The target is an endonuclease VII domain-containing protein from the Mycobacterium avium complex, and the sequence used here may be a single domain of it. Its binding site is a largely hydrophobic helical surface, flanked by a loop bearing acidic residues and by a stretch containing glutamine, arginine and tyrosine.

Target sequence: MSGALKPCIDCKAKGITTKRKPALKRDGTQVPGGRCVTHERARKSKTRDSAWERRLMAVYGITAEQYWAIYEYQGGKCYICQRATGVRKKLSVDHDHETGFVRGLLCGPCNRDVLGHLRDSVVALWRAITYLIFPPAQRLGIYVVAPCEAQNLTTNEGEAA

Starting design, a 94-residue minibinder: GKKLRREYLKVYNKGPEMLQEMLANTFLNAAKMQNKIGKLHVKLLKEEGKSKKEVKDIKRRVKKQYKRHKKEYKEMQKAIKKYKKENKELLKKV

Modelled complex:
């Protein structure tokens, strides 16, 4: 498969006669398979997508089409944090461990460190909302500023009285 | 001293009690709505010609989901009652 430069097998199969650069290794020999750079990139992309699609079905029972439908519905982001887009690393497919239903797409941290840590507990999330609005320290009259934030309140340089 | 501290706690306690009851009741209403959606989905699967086995399985899982939501609501109500009781007892000490 390697050695002397061959015409791109995919160009030949498609009837493309336009000259295209052969896909080459660092040593100047043609990449095995005998494709141009364009078709070699396409082959690599298709192989990666096929492997991912197989994992989706085997592990979560959904197709790539279903994954992208959920992704689009969620605005192209992790549903919880609304930040992670899954461009570098695709979003995780989350499922309800009790019912088995696929729920949606989350980044690793939200899937693992938010829902996983809280064991999917709505009660825990309910407590977390209350905690953020009504911190126990303030209930006890403890209004202490953490040392790492104290500099923002004690700086008086250039300030008139 | 004691009078102002008691007033502070009385006002502060109302916030979490109100928030927790509102969220718990909203959660129950949402869970009822989701249960209706799940039941409609089961009917759609029947009309689409899905096998009886598949329809029964999804129906069972939908029921399991709602049962868990009802259980979570009961946990919230139990926690709210406990919190209110503890708040009353604390106010007596102040």
């Amino acid at each position: 498969m390697s050695g002397a430069l061959k015409p791109c097998i995919d160009c030949k199969a498609k009837g493309i006669t336009t000259k295209r650069k052969p896909a080459l290794k660092r040593d100047g020999t043609q990449v095995p398979g005998g494709r141009c750079v364009t078709h070699e990139r396409a082959r690599k992309s298709k192989t990666r997508d096929s492997a991912w699609e197989r994992r989706l079905m085997a592990v979560y029972g959904i197709t790539a089409e279903q994954y992208w439908a959920i992704y689009e519905y969620q605005g192209g982001k992790c549903y919880i944090c609304q930040r992670a887009t899954g461009v570098r690393k695709k979003l995780s497919v989350d499922h309800d461990h009790e019912t088995g239903f696929v729920r949606g797409l989350l980044c690793g941290p939200c899937n693992r460190d938010v829902l996983g840590h809280l064991r999917d507990s709505v009660v825990a999330l309910w407590r977390a909302i209350t905690y953020l609005i009504f911190p126990p320290a303030q209930r006890l009259g403890i209004y202490v500023v953490a040392p790492c934030e104290a500099q923002n309140l004690t700086t008086n340089e250039g300030e008139a009285a | 001293g004691k009078k102002l501290r008691r007033e502070y706690l009385k006002v502060y306690n109302k916030g979490p009690e109100m928030l927790q009851e509102m969220l718990a009741n909203t959660f129950l209403n949402a869970a009822k709505m989701q249960n209706k959606i799940g039941k409609l989905h089961v009917k759609l699967l029947k009309e689409e010609g899905k096998s009886k086995k598949e329809v029964k399985d999804i129906k069972r899982r939908v029921k399991k989901q709602y049962k868990r939501h009802k259980k979570e609501y009961k946990e919230m109500q139990k926690a709210i009652k406990k919190y209110k009781k503890e708040n009353k007892e604390l106010l007596k000490k102040v």

All structures here are computed models of binder and target, so every outcome is a prediction rather than a measurement.

The starting binder uses two helices. Both meet the target's hydrophobic surface around Trp126 and approach its Arg139, and the second also reaches the target loop from Asp96 to Phe101. Each step applies one or two mutations to the best design so far. Throughout, residues numbered up to 94 are the binder's, and higher numbers are the target's.

The first step is R61Y, and predicted binding by this variant trails far behind that of the starting design. Arg61, on the second helix, hydrogen-bonds to the backbone of target Thr99 and lies against Phe101. Tyrosine might seem a good partner for phenylalanine, but its rigid ring probably cannot copy arginine's reach and hydrogen bonding. The variant cannot be placed reliably on the target, so its contacts are unknown. Arg61 stays.

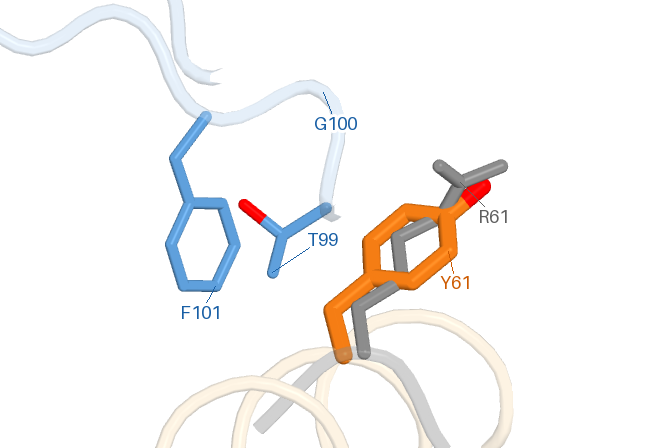
R61Y beside target Thr99, Gly100 and Phe101, with the old side chain in gray, the new one in orange and target residues in blue. These views use one predicted model apiece and draw its polar contacts as dashes; the text counts only contacts that most of the models share.

With A24L and Y83W together, the binder is predicted to underperform the starting design. Ala24, on the first helix, only grazes target Trp126, as Tyr83 on the second does Arg139. Both replacements add bulk and may crowd the interface, but there is no dependable model of the complex, and neither mutation can be blamed alone. Both are dropped.

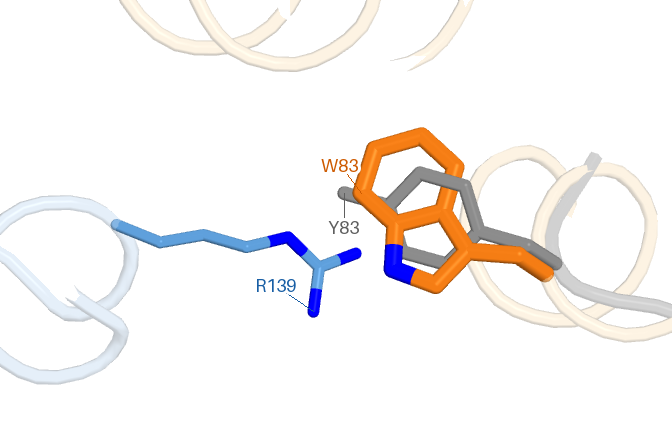
Y83W with target Arg139.

Next come L9P and L23I, and the modeled interaction loses a great deal of strength. Both leucines are on the first helix, Leu9 against target Arg139 and Leu23 against Trp126 and Ile129. Proline lacks the backbone amide hydrogen that a helix relies on, while isoleucine branches closer to the backbone than leucine. Either could upset the fit, though where this variant sits is uncertain. The leucines remain.

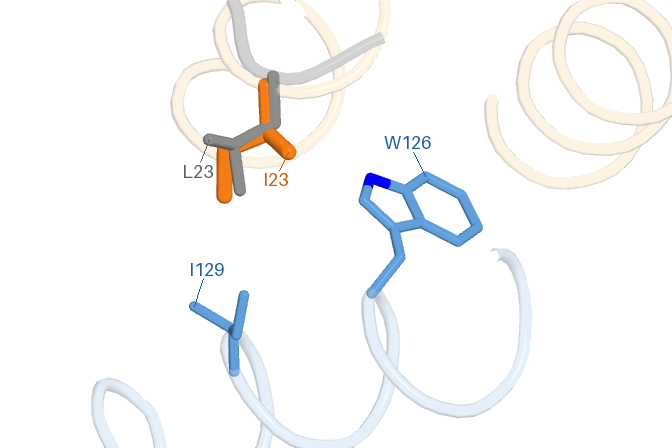
L23I with target Trp126 and Ile129.

Computed binding by the M76A variant falls far short of the starting design's. From the second helix, Met76 rests on target Val122, Val123 and Trp126, its flexible, nonpolar chain well suited to that uneven patch. The alanine variant yields no trustworthy binding arrangement, plausibly because a methyl group leaves the space unfilled. Methionine is kept.

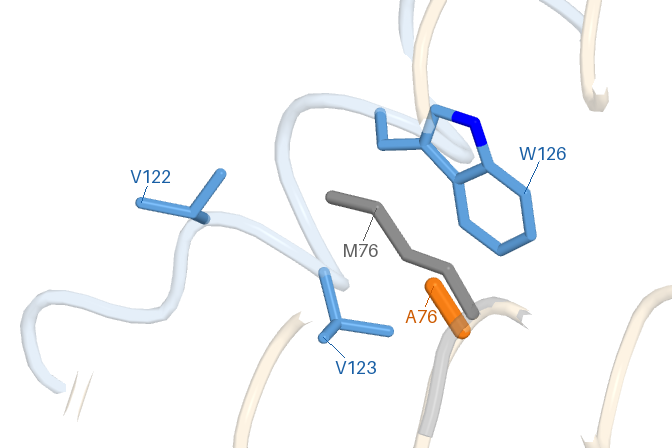
M76A, with the variant laid onto the earlier design's pose, near target Val122, Val123 and Trp126.

The next step assesses Q20T with F27K, and the binder is expected to underperform by a wide margin. On the first helix, Gln20 contacts target Trp126 and Thr130 and hydrogen-bonds to Trp126 through its own backbone, while Phe27 covers Val122. Threonine shortens the first side chain, and lysine brings a charge to a nonpolar contact. Either may be costly, but the variant's placement is too uncertain to tell, and neither is kept.

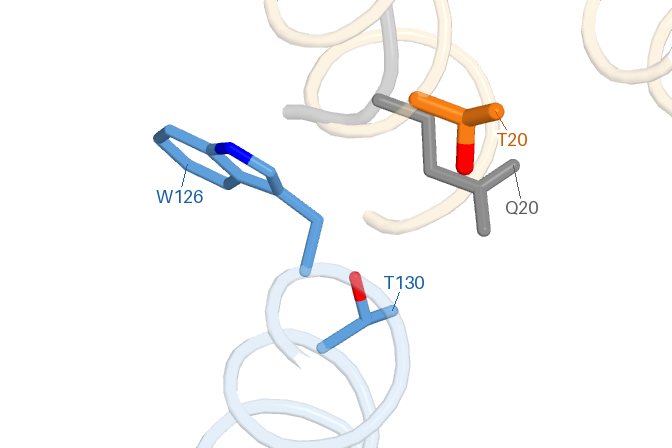
Q20T with target Trp126 and Thr130.

The interaction made by the variant carrying M76S and N87D loses predicted strength. Ser76 still touches target Trp126 but gives up both valines, while Asp87, also on the second helix, turns a hydrogen bond with Arg139 into a salt bridge. The first helix's contacts shift too: Ala24 and Phe27 settle against Trp126, Gln20 loses hold of it, and Leu19 leaves Ile133. Lost hydrophobic packing is a likely cause, in keeping with M76A, although this pair does not separate the two mutations. The starting design stands.

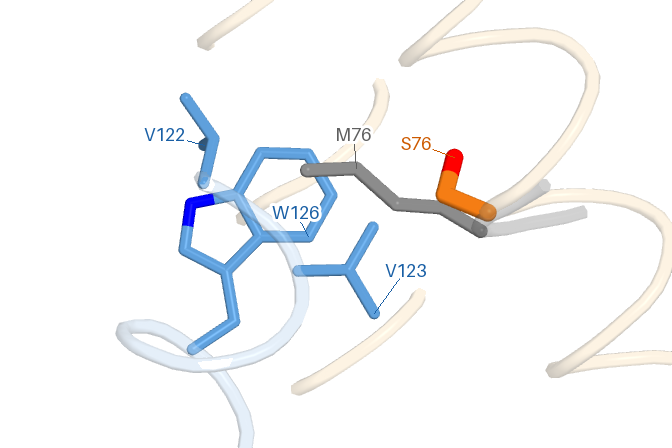
M76S with target Val122, Val123 and Trp126.

Predicted binding by the L90F variant resembles that of the starting design. Leu90, late in the second helix, only brushes target Arg139, and phenylalanine does no more than brush Arg139 and Leu140. Extra hydrophobic surface seems to offer little where it is hardly buried, and leucine stays.

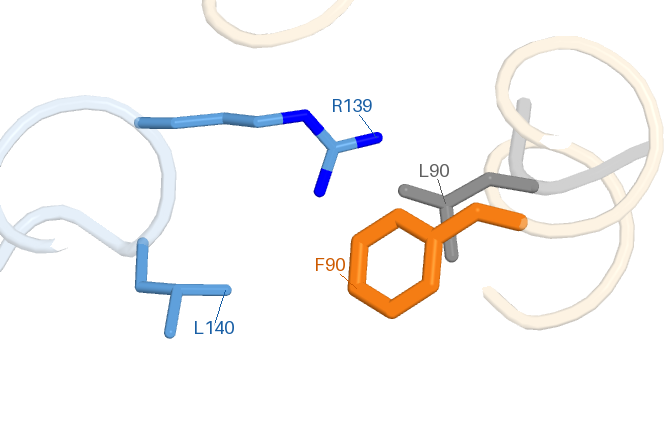
L90F with target Arg139 and Leu140.

Given Y12N and Q20Y, the binder underperforms in the prediction. Tyr12, on the first helix, hydrogen-bonds to the backbone of target Phe134 and Pro135 and nestles against Phe134, Gln138 and Arg139. Asn12 reaches only Arg139, touching it and bonding to its backbone. Pro16 gains contact with Arg139, but Tyr8 and Asn87 lose their hydrogen bonds to the target. Since Tyr20 preserves the contacts of Gln20, position 12 is the likelier cause, though it is not isolated here. Both mutations are set aside.

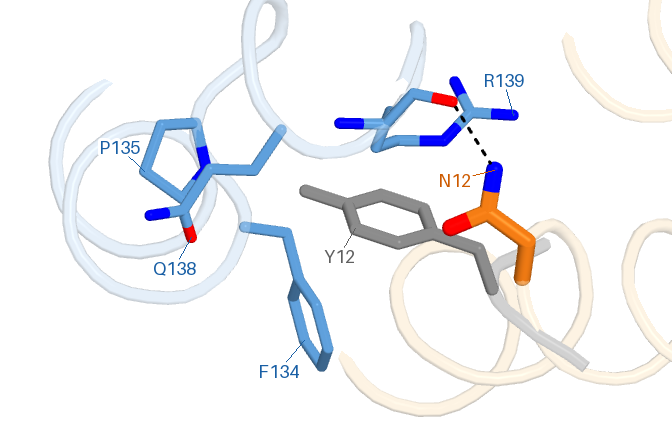
Y12N with target Phe134, Pro135, Gln138 and Arg139.

With L23I alone, the modeled interaction loses strength against the starting design. Leucine and isoleucine have the same size and similar hydrophobicity, so the difference probably lies in the shape presented to target Trp126 and Ile129, or in isoleucine's weaker preference for helices. No reliable complex emerges to settle this. The loss is smaller than with L9P included, suggesting that the proline did additional harm. Leu23 is retained.

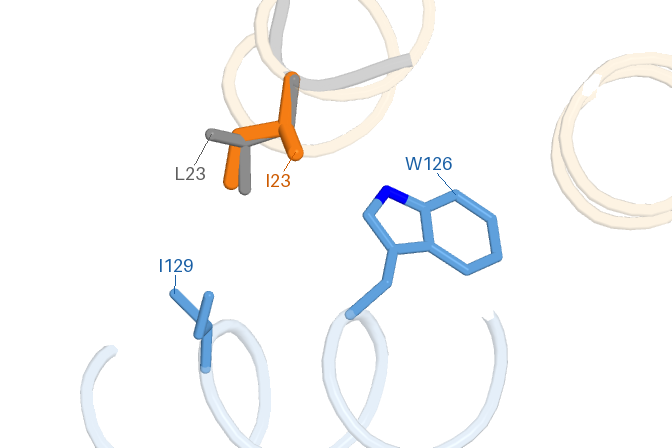
L23I beside target Trp126 and Ile129.

Predicted binding by the E72D variant surpasses that of the starting design. Glu72, on the second helix, lies against target Val122 and Val123, whereas aspartate, one methylene shorter, touches only Val123. Drawing a charge back from a nonpolar patch might help, but no new contact explains the gain. E72D is carried forward in the best design so far.

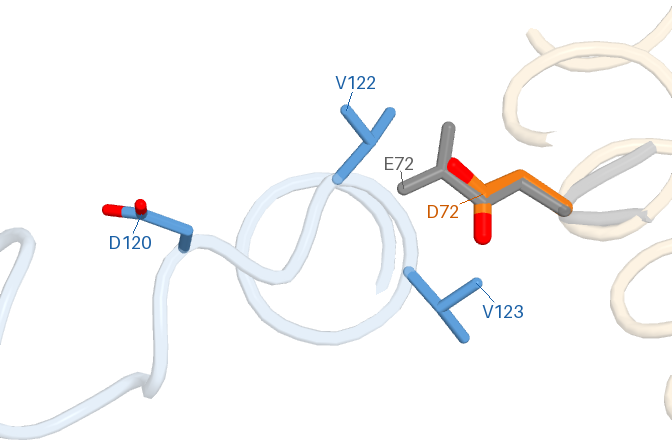
E72D with target Asp120, Val122 and Val123.

Y8H follows, and the binder is expected to underperform the best design so far. Tyr8, on the first helix, hydrogen-bonds to the backbone of target Gln138 and to Tyr143, and leans on Arg139. Histidine keeps only the bond to Tyr143. Its smaller ring apparently cannot span the same partners, so tyrosine stays.

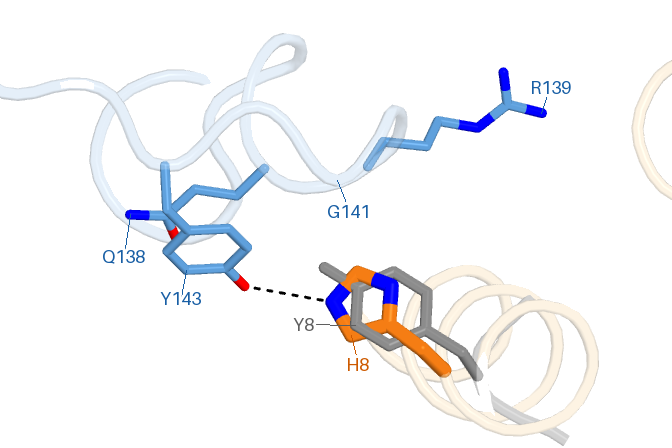
Y8H with target Gln138, Arg139, Gly141 and Tyr143.

The interaction made by the P16Y variant gains predicted strength over the best design so far. Pro16, on the first helix, touches only target Phe134, while tyrosine covers both Phe134 and Thr130. Elsewhere, Tyr8 gains packing against Tyr143, and Asn13 loses its hydrogen bond to Arg139. The ring probably buries more of the target's surface, and removing proline may also steady the helix. P16Y joins E72D.

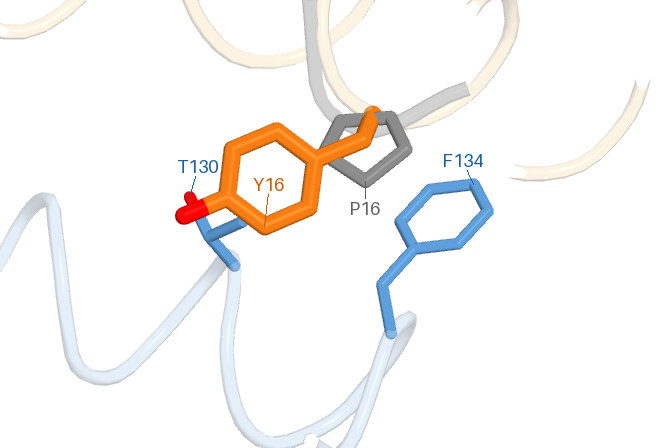
P16Y with target Thr130 and Phe134.

Computed binding by the D72E variant, which restores the original glutamate, resembles that of the best design so far. Glu72 regains target Val122 alongside Val123. Aspartate's earlier advantage is thus not evident with Tyr16 present, and the contacts do not say why. Asp72 stays.

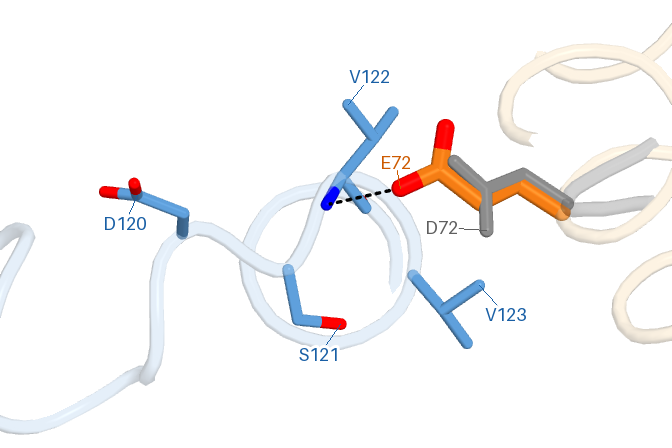
D72E with target Asp120, Ser121, Val122 and Val123.

When K64N is assessed, the binder is predicted to underperform the best design so far. Lys64, on the second helix, lies along target Glu98 and hydrogen-bonds to its backbone. Asparagine makes no lasting contact with the target. It is probably too short, and it also lacks the positive charge that suits this acidic loop. Lysine is kept.

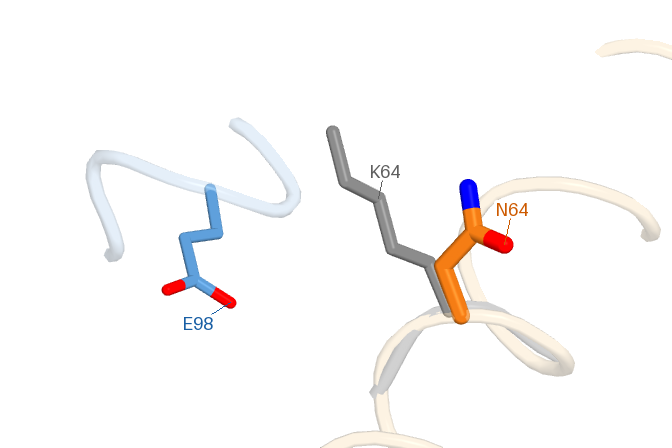
K64N with target Glu98.

With N13D and N87S together, the modeled interaction gains strength over the best design so far. Both positions face target Arg139. On the first helix, Asn13 scarcely reaches it, but Asp13 forms a salt bridge. On the second, Ser87 gives up the hydrogen bond of Asn87, and Tyr83 now rests against the arginine. The charge pair is an appealing explanation, but the smaller serine may also contribute by making room. Both mutations are carried forward.

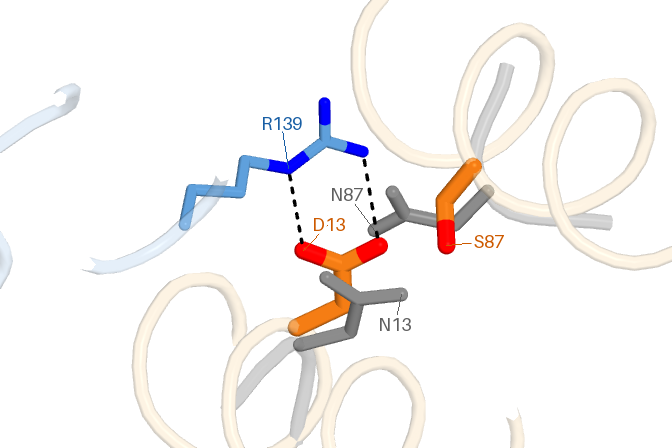
N13D and N87S with target Arg139.

D72E is tried in this new background, and predicted binding resembles that of the best design so far. Glutamate contacts both target Val122 and Val123 and adds a hydrogen bond to the backbone of Val122. An added bond need not bring a net gain, since polar groups must shed water to form it. Asp72 is again retained.

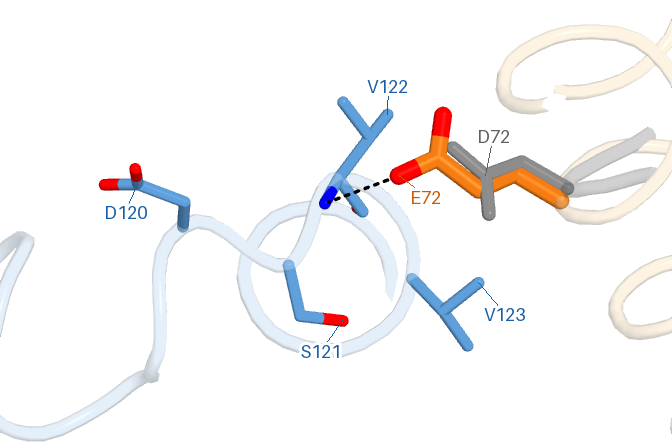
D72E beside target Asp120, Ser121, Val122 and Val123.

With Y16A, the binder is expected to underperform the best design so far. Alanine keeps contact with target Phe134 but loses Thr130, which Leu19 also lets go. New contacts from Tyr83, Glu86 and Leu90 to Arg139 do not make up the difference. Because alanine favors helices, this result suggests that Tyr16 contributes through its ring, beyond simply replacing proline. Tyr16 stays.

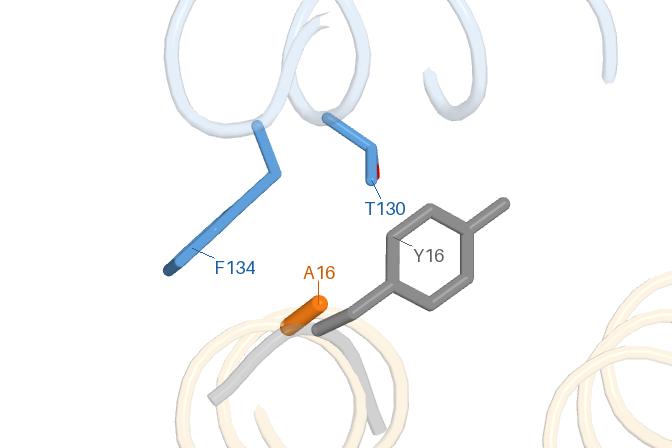
Y16A with target Thr130 and Phe134.

The interaction made by the Y12H variant loses predicted strength against the best design so far. Histidine still lies against target Phe134 and Arg139, but it loses Gln138 and the hydrogen bonds to the backbone of Phe134 and Pro135. As with Asn12, a shorter side chain seems unable to stand in for tyrosine's ring and far-reaching hydroxyl. The mutation is dropped.

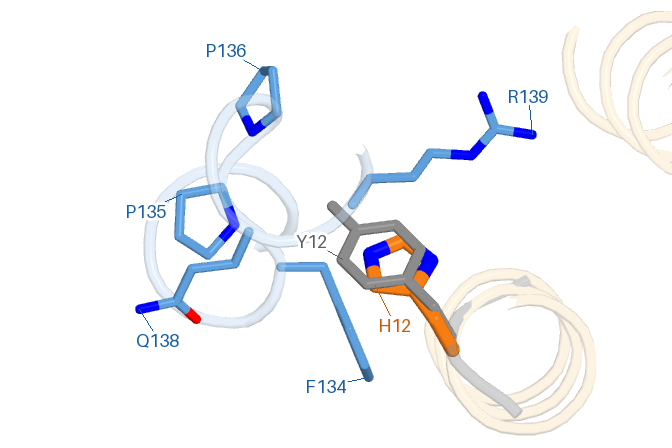
Y12H with target Phe134, Pro135, Pro136, Gln138 and Arg139.

The best design overall carries N13D, P16Y, E72D and N87S. It is predicted to bind far better than the starting design, and its interface is modeled with confidence.

Final sequence: GKKLRREYLKVYDKGYEMLQEMLANTFLNAAKMQNKIGKLHVKLLKEEGKSKKEVKDIKRRVKKQYKRHKKDYKEMQKAIKKYKKESKELLKKV

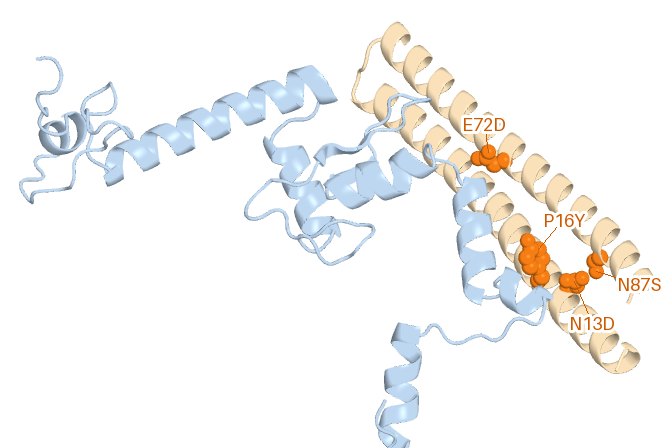
The whole final complex, with the target in pale blue, the binder in pale orange and the side chains that differ from the start as orange spheres.

At the center of the site, the predictions favor well-fitted nonpolar side chains: the binder's Met76 over target Val122, Val123 and Trp126, and Leu23 over Trp126 and Ile129. Leu19, Gln20, Phe27, Ala79 and Ile80 extend this packing, though their individual contributions are untested. Along the target surface from Thr130 to Tyr143, the predictions favor tyrosines at binder positions 8, 12 and 16, the first two hydrogen-bonding to the target's backbone and the third covering Thr130 and Phe134.

On the flanks, they favor complementary charge. The binder's long, basic Arg61 and Lys64 reach the backbone of the target's acidic loop, where Arg68 pairs with Asp96 and Glu98. Target Arg139 is best served by Asp13 in combination with Ser87. Binder position 72 accepts either acidic residue in the later designs, and position 90 tolerates leucine or phenylalanine. The changes to avoid are shrinking Met76 or those three tyrosines, altering the branching of Leu23, and trading Arg61 or Lys64 for a neutral side chain. On the weaker evidence of paired mutations, the predictions also disfavor proline at 9, added bulk at 24 and 83 together, and threonine at 20 with lysine at 27.